Designing a minibinder for the glucose-specific EIIA component

The starting design is an 80-residue minibinder with three helices, the second and third resting against its target, the PTS system glucose-specific EIIA component from Gammaproteobacteria.

Target sequence: MPTEKAKPKLKLATLTVNAPISGEAILLTEHHCPLISHQLLGHGIAIRPVGSRVTAPCRAIVKHIAPTGHHLTLLTEHNVVIDIYIGDNAISTHGVGFTVKVVSGQQVIQGQELINLDLLKLKQSLPSVDVAVLISKGALKLTPLLGTKRAGEDPLLQLIVKKSDT

Starting design: MFKPIFFKDQLSKKQEKKLEKHLEKKIDERYPDDKPQSKRAKKILKKFFKRYKKAKKQKNIDAIAEFSNYLVQAYEILKI

Predicted starting complex, target first:
């Protein structure tokens, strides 16, 4: 008689979100844009960038990327949704200063370049170049990891998420 | 669908009400399982509309442009 399998319990997993751009990780409440710093758009962390390469913070599918390149949405494992907003009022550049390297629907691996920035031009034309990394769905707990970050290498957020059985 | 015009024309009071109601619905859709966050987000949105209305009453051109821009940004972000 085969042993009766216990019904699997839903389990938690840890998801590491790496820094998408090199810079200084700061509290989201310190972001220059009031929509972001007041957390109207949700929870996460901000980065004051020094680098020009925006990289995938983990393995993901590009769910959406704005034609202007200032906003993208990633769908990661365990159905976690990450939104990356680059700069304050960056839609006003009409894409100037952003070079988009990916398309909606594309699979990306951790550290893959998504967008290249003309950071100096953006600093001259925007109120701020602060980057926001928001966890829009799927995080049960979010732990921000502040300080100096290297794009694609250093952890930015540690998430507790509901593990996907599939 | 409401299409706000910023930096050229100010929103009318009717347009403000329509935009605020539309964005509140989008906030509810963004946080369907987090009612406290939805309520906080709506409260923040109301503060931005209050500042925009105050700027219009005072004819403060810089504040009108500033808060108009934040409302446009909120609209663009939340429509997704």
């Amino acid at each position: 008689m085969p042993t009766e399998k216990a019904k699997p319990k839903l389990k938690l997993a840890t998801l590491t979100v790496n820094a998408p751009i090199s810079g200084e990780a700061i509290l989201l409440t310190e972001h220059h844009c009031p929509l972001i710093s007041h957390q109207l758009l949700g929870h996460g962390i901000a980065i004051r960038p020094v680098g020009s390469r925006v990289t995938a913070p983990c393995r993901a599918i590009v769910k959406h990327i704005a034609p202007t390149g200032h906003h993208l949405t990633l769908l990661t494992e365990h159905n976690v949704v990450i939104d990356i907003y680059i700069g304050d009022n960056a839609i006003s550049t009409h894409g100037v200063g952003f070079t988009v390297k990916v398309v909606s629907g594309q699979q990306v691996i951790q550290g893959q370049e998504l967008i290249n920035l003309d950071l100096l031009k953006l600093k001259q034309s925007l109120p701020s170049v602060d980057v926001a990394v928001l966890i829009s769905k799927g995080a049960l707990k979010l732990t921000p990891l502040l300080g100096t970050k290297r794009a694609g290498e250093d952890p930015l957020l540690q998430l507790i998420v509901k593990k996907s059985d599939t | 669908m409401f299409k706000p015009i910023f930096f050229k024309d100010q929103l009318s009071k009717k347009q403000e009400k329509k935009l605020e109601k539309h964005l509140e619905k989008k906030i509810d859709e963004r946080y369907p399982d987090d009612k406290p966050q939805s309520k906080r987000a709506k409260k923040i949105l109301k503060k931005f509309f209050k500042r925009y209305k105050k700027a219009k009453k005072q004819k403060n051109i810089d504040a009108i442009a500033e808060f108009s821009n934040y409302l446009v940004q909120a609209y663009e972000i939340l429509k997704i």

The binder's Arg30 and Tyr31 hydrogen-bond to the backbone of a target loop around Leu41. Its second helix covers target Pro34, Leu35 and Leu40, while its third runs from target Leu35 toward Tyr85, Asn89 and Ile91. All structures and outcomes here are computed, and none has been tested experimentally. Each round makes substitutions in the working design, the best binder so far, and is judged against it.

1. Problem: In the binder's second helix, Ile44 packs against target His38 and Leu40; in its third, Asn69 grazes target Asn89. What verdict would you give Ile44Val with Asn69Ser? Solution: Favourable; predicted binding goes up, and both carry forward. The smaller residues keep the same partners, and binder Phe48 now reaches target Leu40. The helices may settle more snugly, though neither substitution can be credited alone.

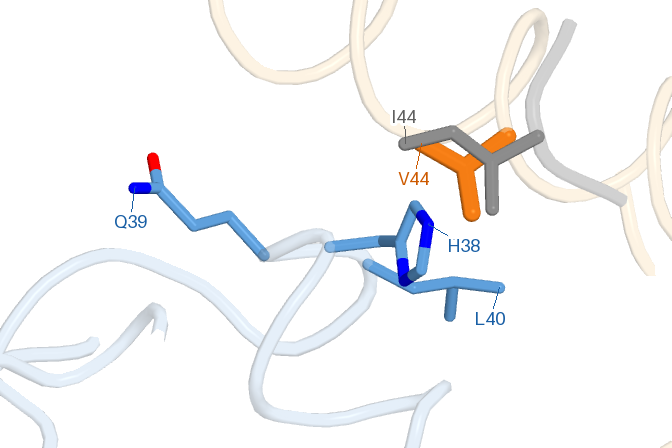
Ile44Val beside target His38, Gln39 and Leu40, with the old side chain gray, the new one orange and target residues blue. Only one of the repeated predictions is pictured each time, with dashes for its possible hydrogen bonds; the text follows the consensus of the predictions, so the two can differ.

2. Problem: Along the binder's third helix, Ser69 brushes target Asn89, Tyr70 lies on target Pro34 and Leu35, and Glu76 meets target Ile91. Does a variant with Ser69Asn, Tyr70Gln and Glu76Asp outperform the working design? Solution: No, it is predicted to underperform badly, and no reliable pose emerges. Losing an aromatic ring and shortening residue 76 could both remove useful packing.

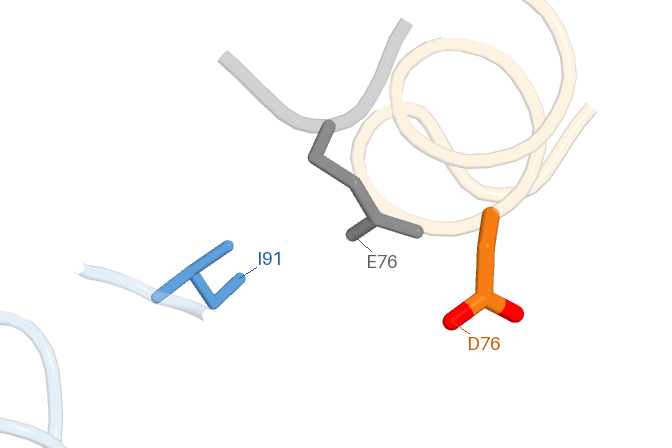
Glu76Asp near target Ile91, with the variant laid onto the earlier pose.

3. Problem: Two binder loop residues change: Phe2 skims target Ser92, and Tyr31 hydrogen-bonds to the backbone of target Leu40, Leu41 and Gly42. Do Phe2Leu and Tyr31Met improve complementarity? Solution: No, predicted binding worsens sharply. Leu2 finds no lasting partner, Met31 only packs against target Leu41, and binder Phe48 leaves target Leu40. Flexible methionine may fit this loop less well than a flat ring, although Phe2Leu could contribute.

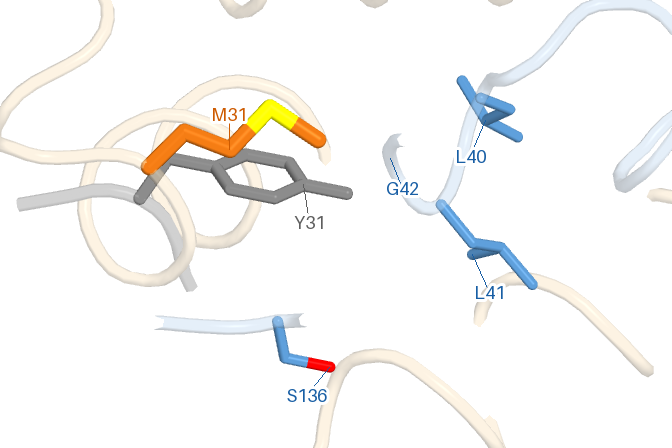
Tyr31Met beside target Leu40, Leu41, Gly42 and Ser136.

4. Problem: Binder Ala41 sits on target Leu40, Tyr70 on target Pro34 and Leu35, and Gln73 on target Asn89. Are Ala41Val, Tyr70Phe and Gln73Met together an improvement or a regression? Solution: A large predicted regression. The binder docks differently, putting Val41 on target His38, Phe70 on target Cys33, Leu35 and Leu41, and Met73 on target Ile36 and Tyr85. The greasier face may favor a poorer placement.

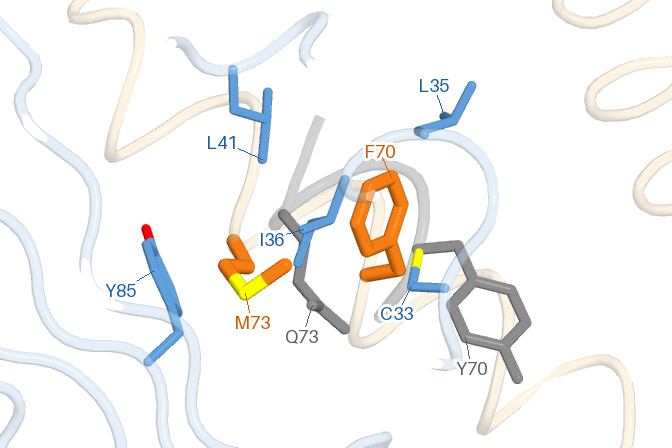
Gln73Met and Tyr70Phe among target Cys33, Leu35, Ile36, Leu41 and Tyr85, with the old binder laid onto the new pose.

5. Problem: Binder Arg40 hydrogen-bonds to target His43, Ala41 touches target Leu40, and the terminal Ile80 rests on target His64. What would you expect from Arg40Phe, Ala41Ser and Ile80Val? Solution: Binding is likely improved, and all three join the working design. Phe40 packs against target Gln39, Ser41 adds a hydrogen bond to target Leu40's backbone, and Val80 keeps its partner. These gains may outweigh the loss of backbone bonds from binder Arg30 and Tyr31 and of Phe48's contact with target Leu40.

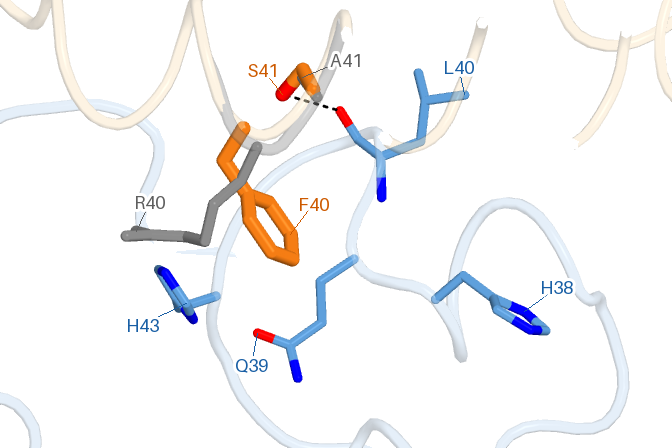
Ala41Ser and Arg40Phe beside target His38, Gln39, Leu40 and His43.

6. Problem: Binder Met1 has no regular partner, Gln73 contacts target Asn89, and Val80 contacts target His64. Do Met1Phe, Gln73Leu and Val80Ser weaken or strengthen the grip? Solution: They weaken the modelled grip. Phe1 stays free, Leu73 turns to target Pro34 and Leu35, and Ser80 lets go. Binder Phe48 regains target Leu40, but that apparently cannot offset the lost edge contacts.

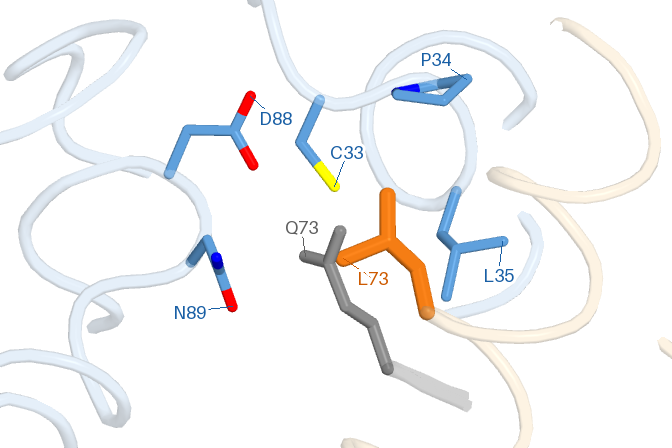
Gln73Leu near target Pro34, Leu35, Asp88 and Asn89.

7. Problem: Arg30, in the binder's first helix, now forms a salt bridge with target Asp83 and a hydrogen bond with target Tyr85. What is your verdict on Arg30Val? Solution: Very unfavourable; predicted binding drops steeply, leaving no dependable pose. Short, uncharged valine can make neither interaction, which suggests that this polar patch helps anchor the binder.

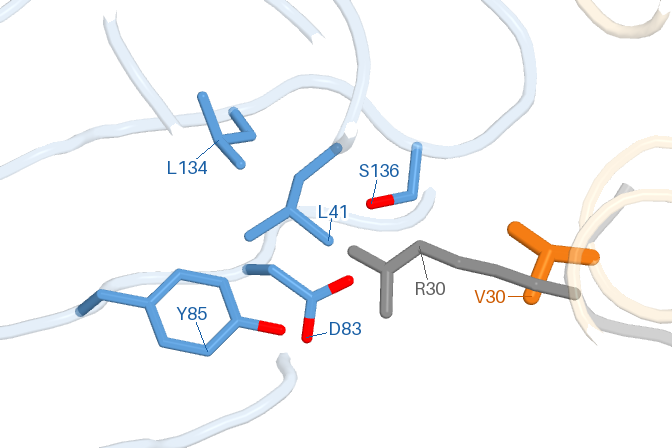
Arg30Val near target Leu41, Asp83 and Tyr85, with the variant laid onto the earlier pose.

8. Problem: Binder Phe2 is now unengaged, Arg30 pairs with target Asp83 and Tyr85, and Gln73 meets target Asn89. Is it correct that Phe2Lys, Arg30Glu and Gln73Arg outperform the working design? Solution: No, predicted performance is on par, and they are not kept. In a different pose, Lys2 grazes target His94 and Glu30 hydrogen-bonds to target His43. Arg73 takes over the salt bridge to target Asp83, also packing on His71 and hydrogen-bonding to Ser136 there. Supplying the positive charge from elsewhere may be what makes losing Arg30 tolerable.

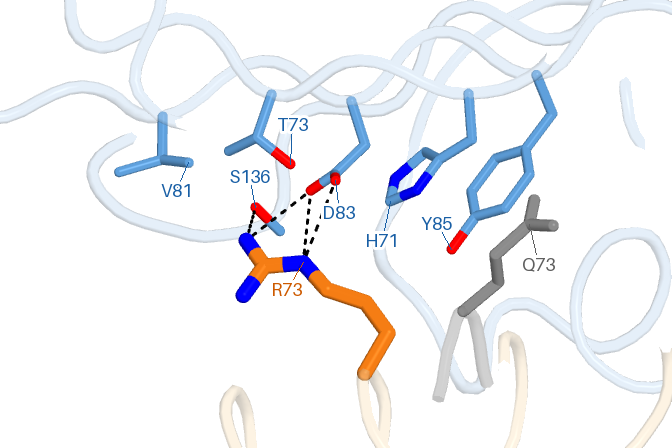
Gln73Arg among target His71, Asp83, Tyr85 and Ser136, with the old binder laid onto the new pose.

9. Problem: Lys3, near the binder's start, makes no lasting contact, while Leu78 in its third helix lightly touches target Leu40 and Leu41. Do Lys3Tyr and Leu78Val improve the fit? Solution: No, computed binding is much worse and the pose becomes uncertain. Such slight contacts hardly explain this, though valine's weaker preference for helices might matter.

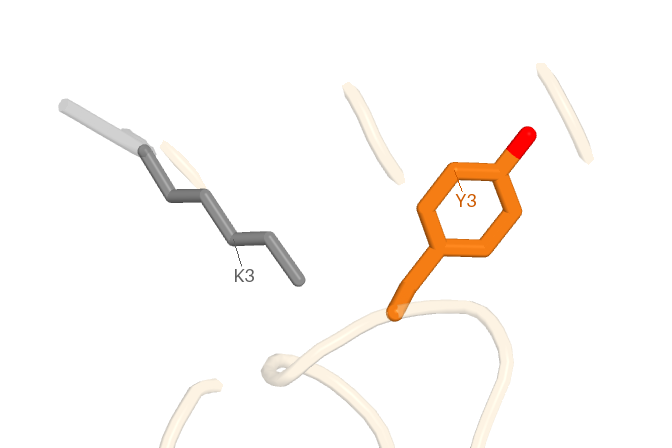
Lys3Tyr, with the variant laid onto the earlier pose and no target residue close enough to draw.

10. Problem: Ala74, in the binder's third helix, packs against target Leu35. Is Ala74Gly an improvement or a regression? Solution: A severe regression in predicted binding. Gly74 scarcely reaches that leucine. Removing the methyl group probably leaves a hydrophobic gap, and glycine may also loosen the helix.

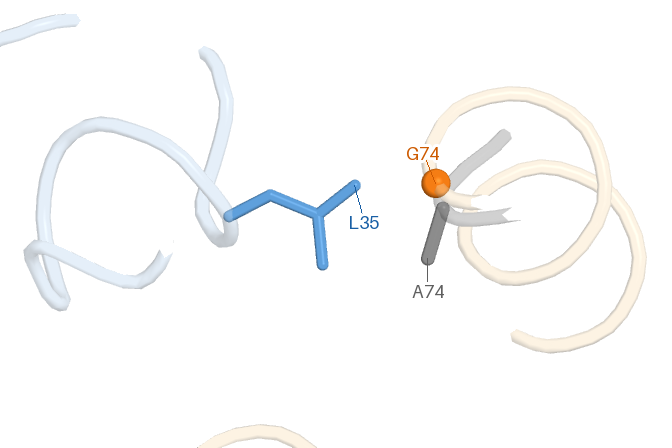
Ala74Gly beside target Leu35.

11. Problem: Binder Glu76 lies against target Ile91. What binding outcome do you expect from Glu76Ile? Solution: Binding is likely much impaired. The pose shifts, and Ile76 only brushes its partner. Glutamate's longer, unbranched side chain may provide reach that isoleucine lacks, as may be true of aspartate in round 2.

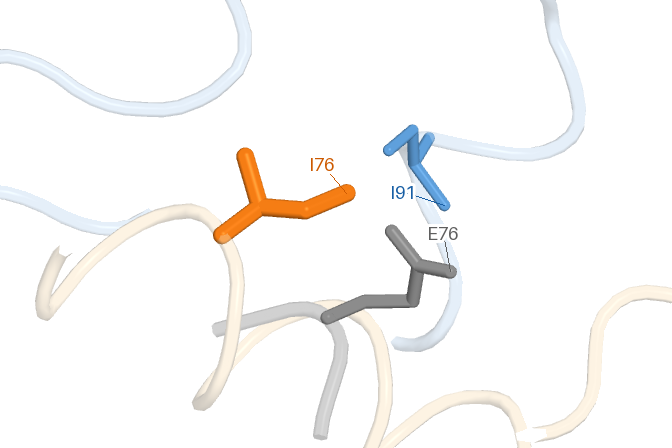
Glu76Ile beside target Ile91.

12. Problem: Binder Phe2 has no steady partner, and Gln37 in the second helix hydrogen-bonds to target His43. Do Phe2Tyr and Gln37Arg loosen or tighten the hold? Solution: Neither; the predicted hold is essentially unchanged, so the working design stays. Tyr2 packs against target Ser92, Thr93, Val96 and Ser125, while Arg37 bonds to target Gln39's backbone and touches target Gly42. Binder Leu45 loses target Leu40, perhaps cancelling these gains.

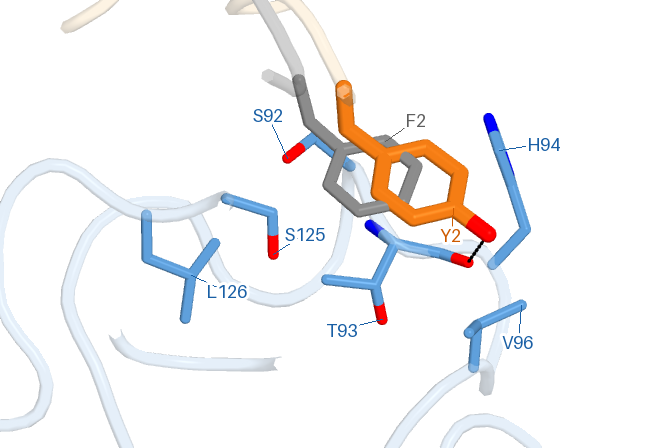
Phe2Tyr among target Ser92, Thr93, Val96 and Ser125.

13. Problem: Binder Tyr31 hydrogen-bonds to the backbone of target Leu41 and Gly42. How would you judge Tyr31Phe? Solution: Favourable; predicted binding rises, and Phe31 is adopted. It packs against both residues, while binder Arg30 regains its bond to target Leu41's backbone and binder Phe48 and Leu78 pack on target Leu40 and Leu41 respectively. Together with round 3, this suggests that the ring matters, and that dropping the hydroxyl allows closer seating.

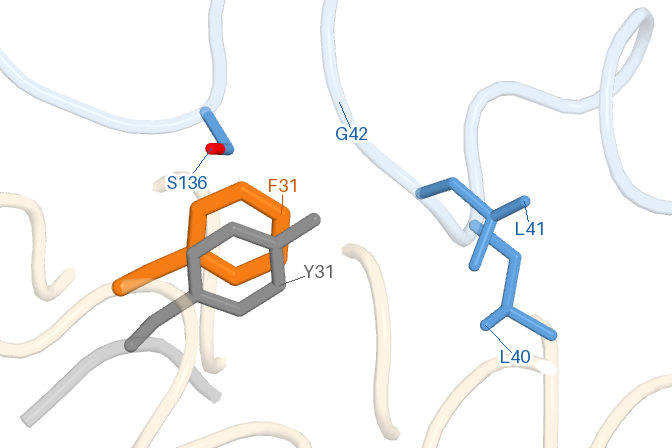
Tyr31Phe beside target Leu40, Leu41, Gly42 and Ser136.

14. Problem: Ile77, in the binder's third helix, rests on target Leu41 and Tyr85. Does Ile77Ala outperform the working design? Solution: No, it is predicted to perform about equally and is set aside. Ala77 keeps both contacts, its backbone hydrogen-bonds to target Tyr85, and binder Phe31 reaches target Ser136. These additions may compensate for the lost bulk.

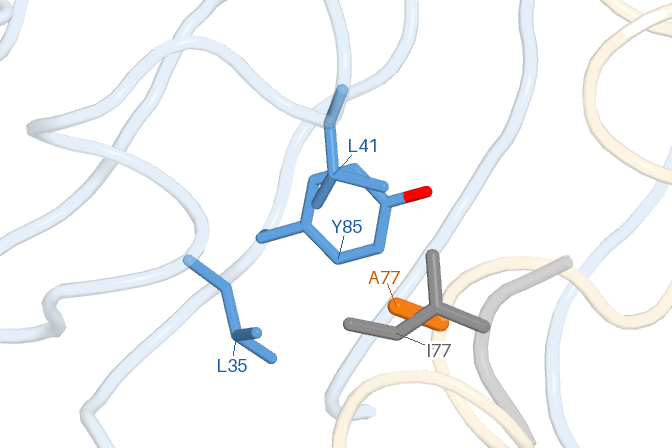
Ile77Ala beside target Leu35, Leu41 and Tyr85.

15. Problem: Pro32, in the loop after the binder's first helix, has no consistent target contact. Does Pro32Asp improve complementarity? Solution: No, predicted binding is about the same, and Pro32 stays. Asp32 forms a salt bridge with target Lys137, which also bonds to binder Arg30's backbone, but binder Gln73 loses target Asn89. A peripheral charge pair may gain little in competition with water.

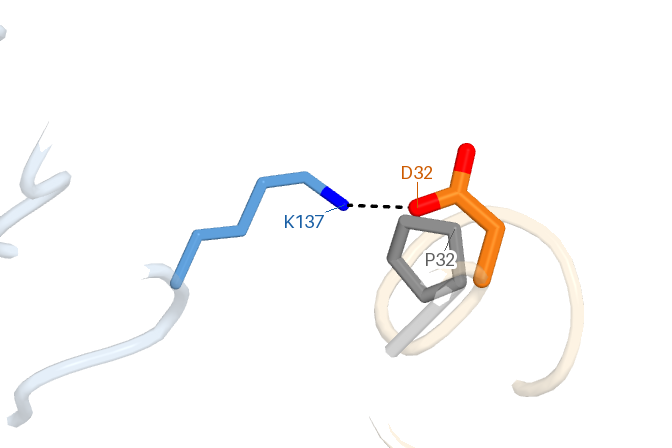
Pro32Asp beside target Lys137.

The best design comes from round 13 and carries Tyr31Phe, Arg40Phe, Ala41Ser, Ile44Val, Asn69Ser and Ile80Val. It is predicted to bind far better than the start, with a confidently modelled interface.

Final design: MFKPIFFKDQLSKKQEKKLEKHLEKKIDERFPDDKPQSKFSKKVLKKFFKRYKKAKKQKNIDAIAEFSSYLVQAYEILKV

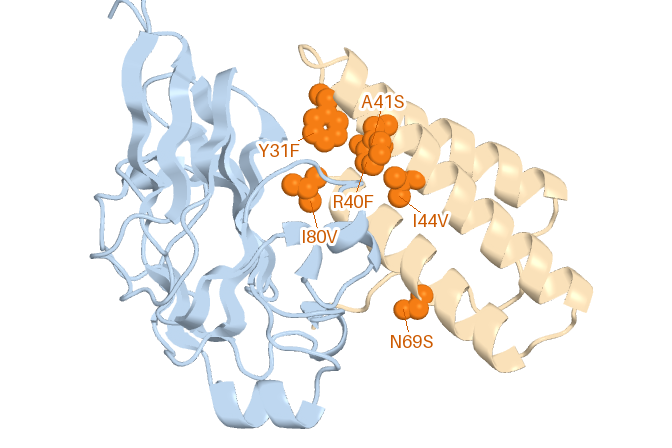
The final complex, with the target pale blue, the binder pale orange and side chains that differ from the start as orange spheres.

The predictions favor hydrophobic cover for target Pro34, Leu35, Leu40 and Leu41, supplied by binder Phe31, Val44, Leu45, Phe48, Tyr70, Ala74, Ile77 and Leu78. Position 31 does best with a ring lacking a hydroxyl, and 74 with alanine over glycine, while 77 tolerates a smaller residue. They also favor an arginine facing target Asp83, here binder Arg30, and Glu76's long side chain against target Ile91. Phe40, Ser41 and Val80 are favored as a group, with the small polar serine bonding to target backbone. The changes to avoid are removing the arginine without a replacement, putting glycine at 74 or isoleucine at 76, and assuming that more hydrophobicity or extra peripheral contacts will raise predicted affinity.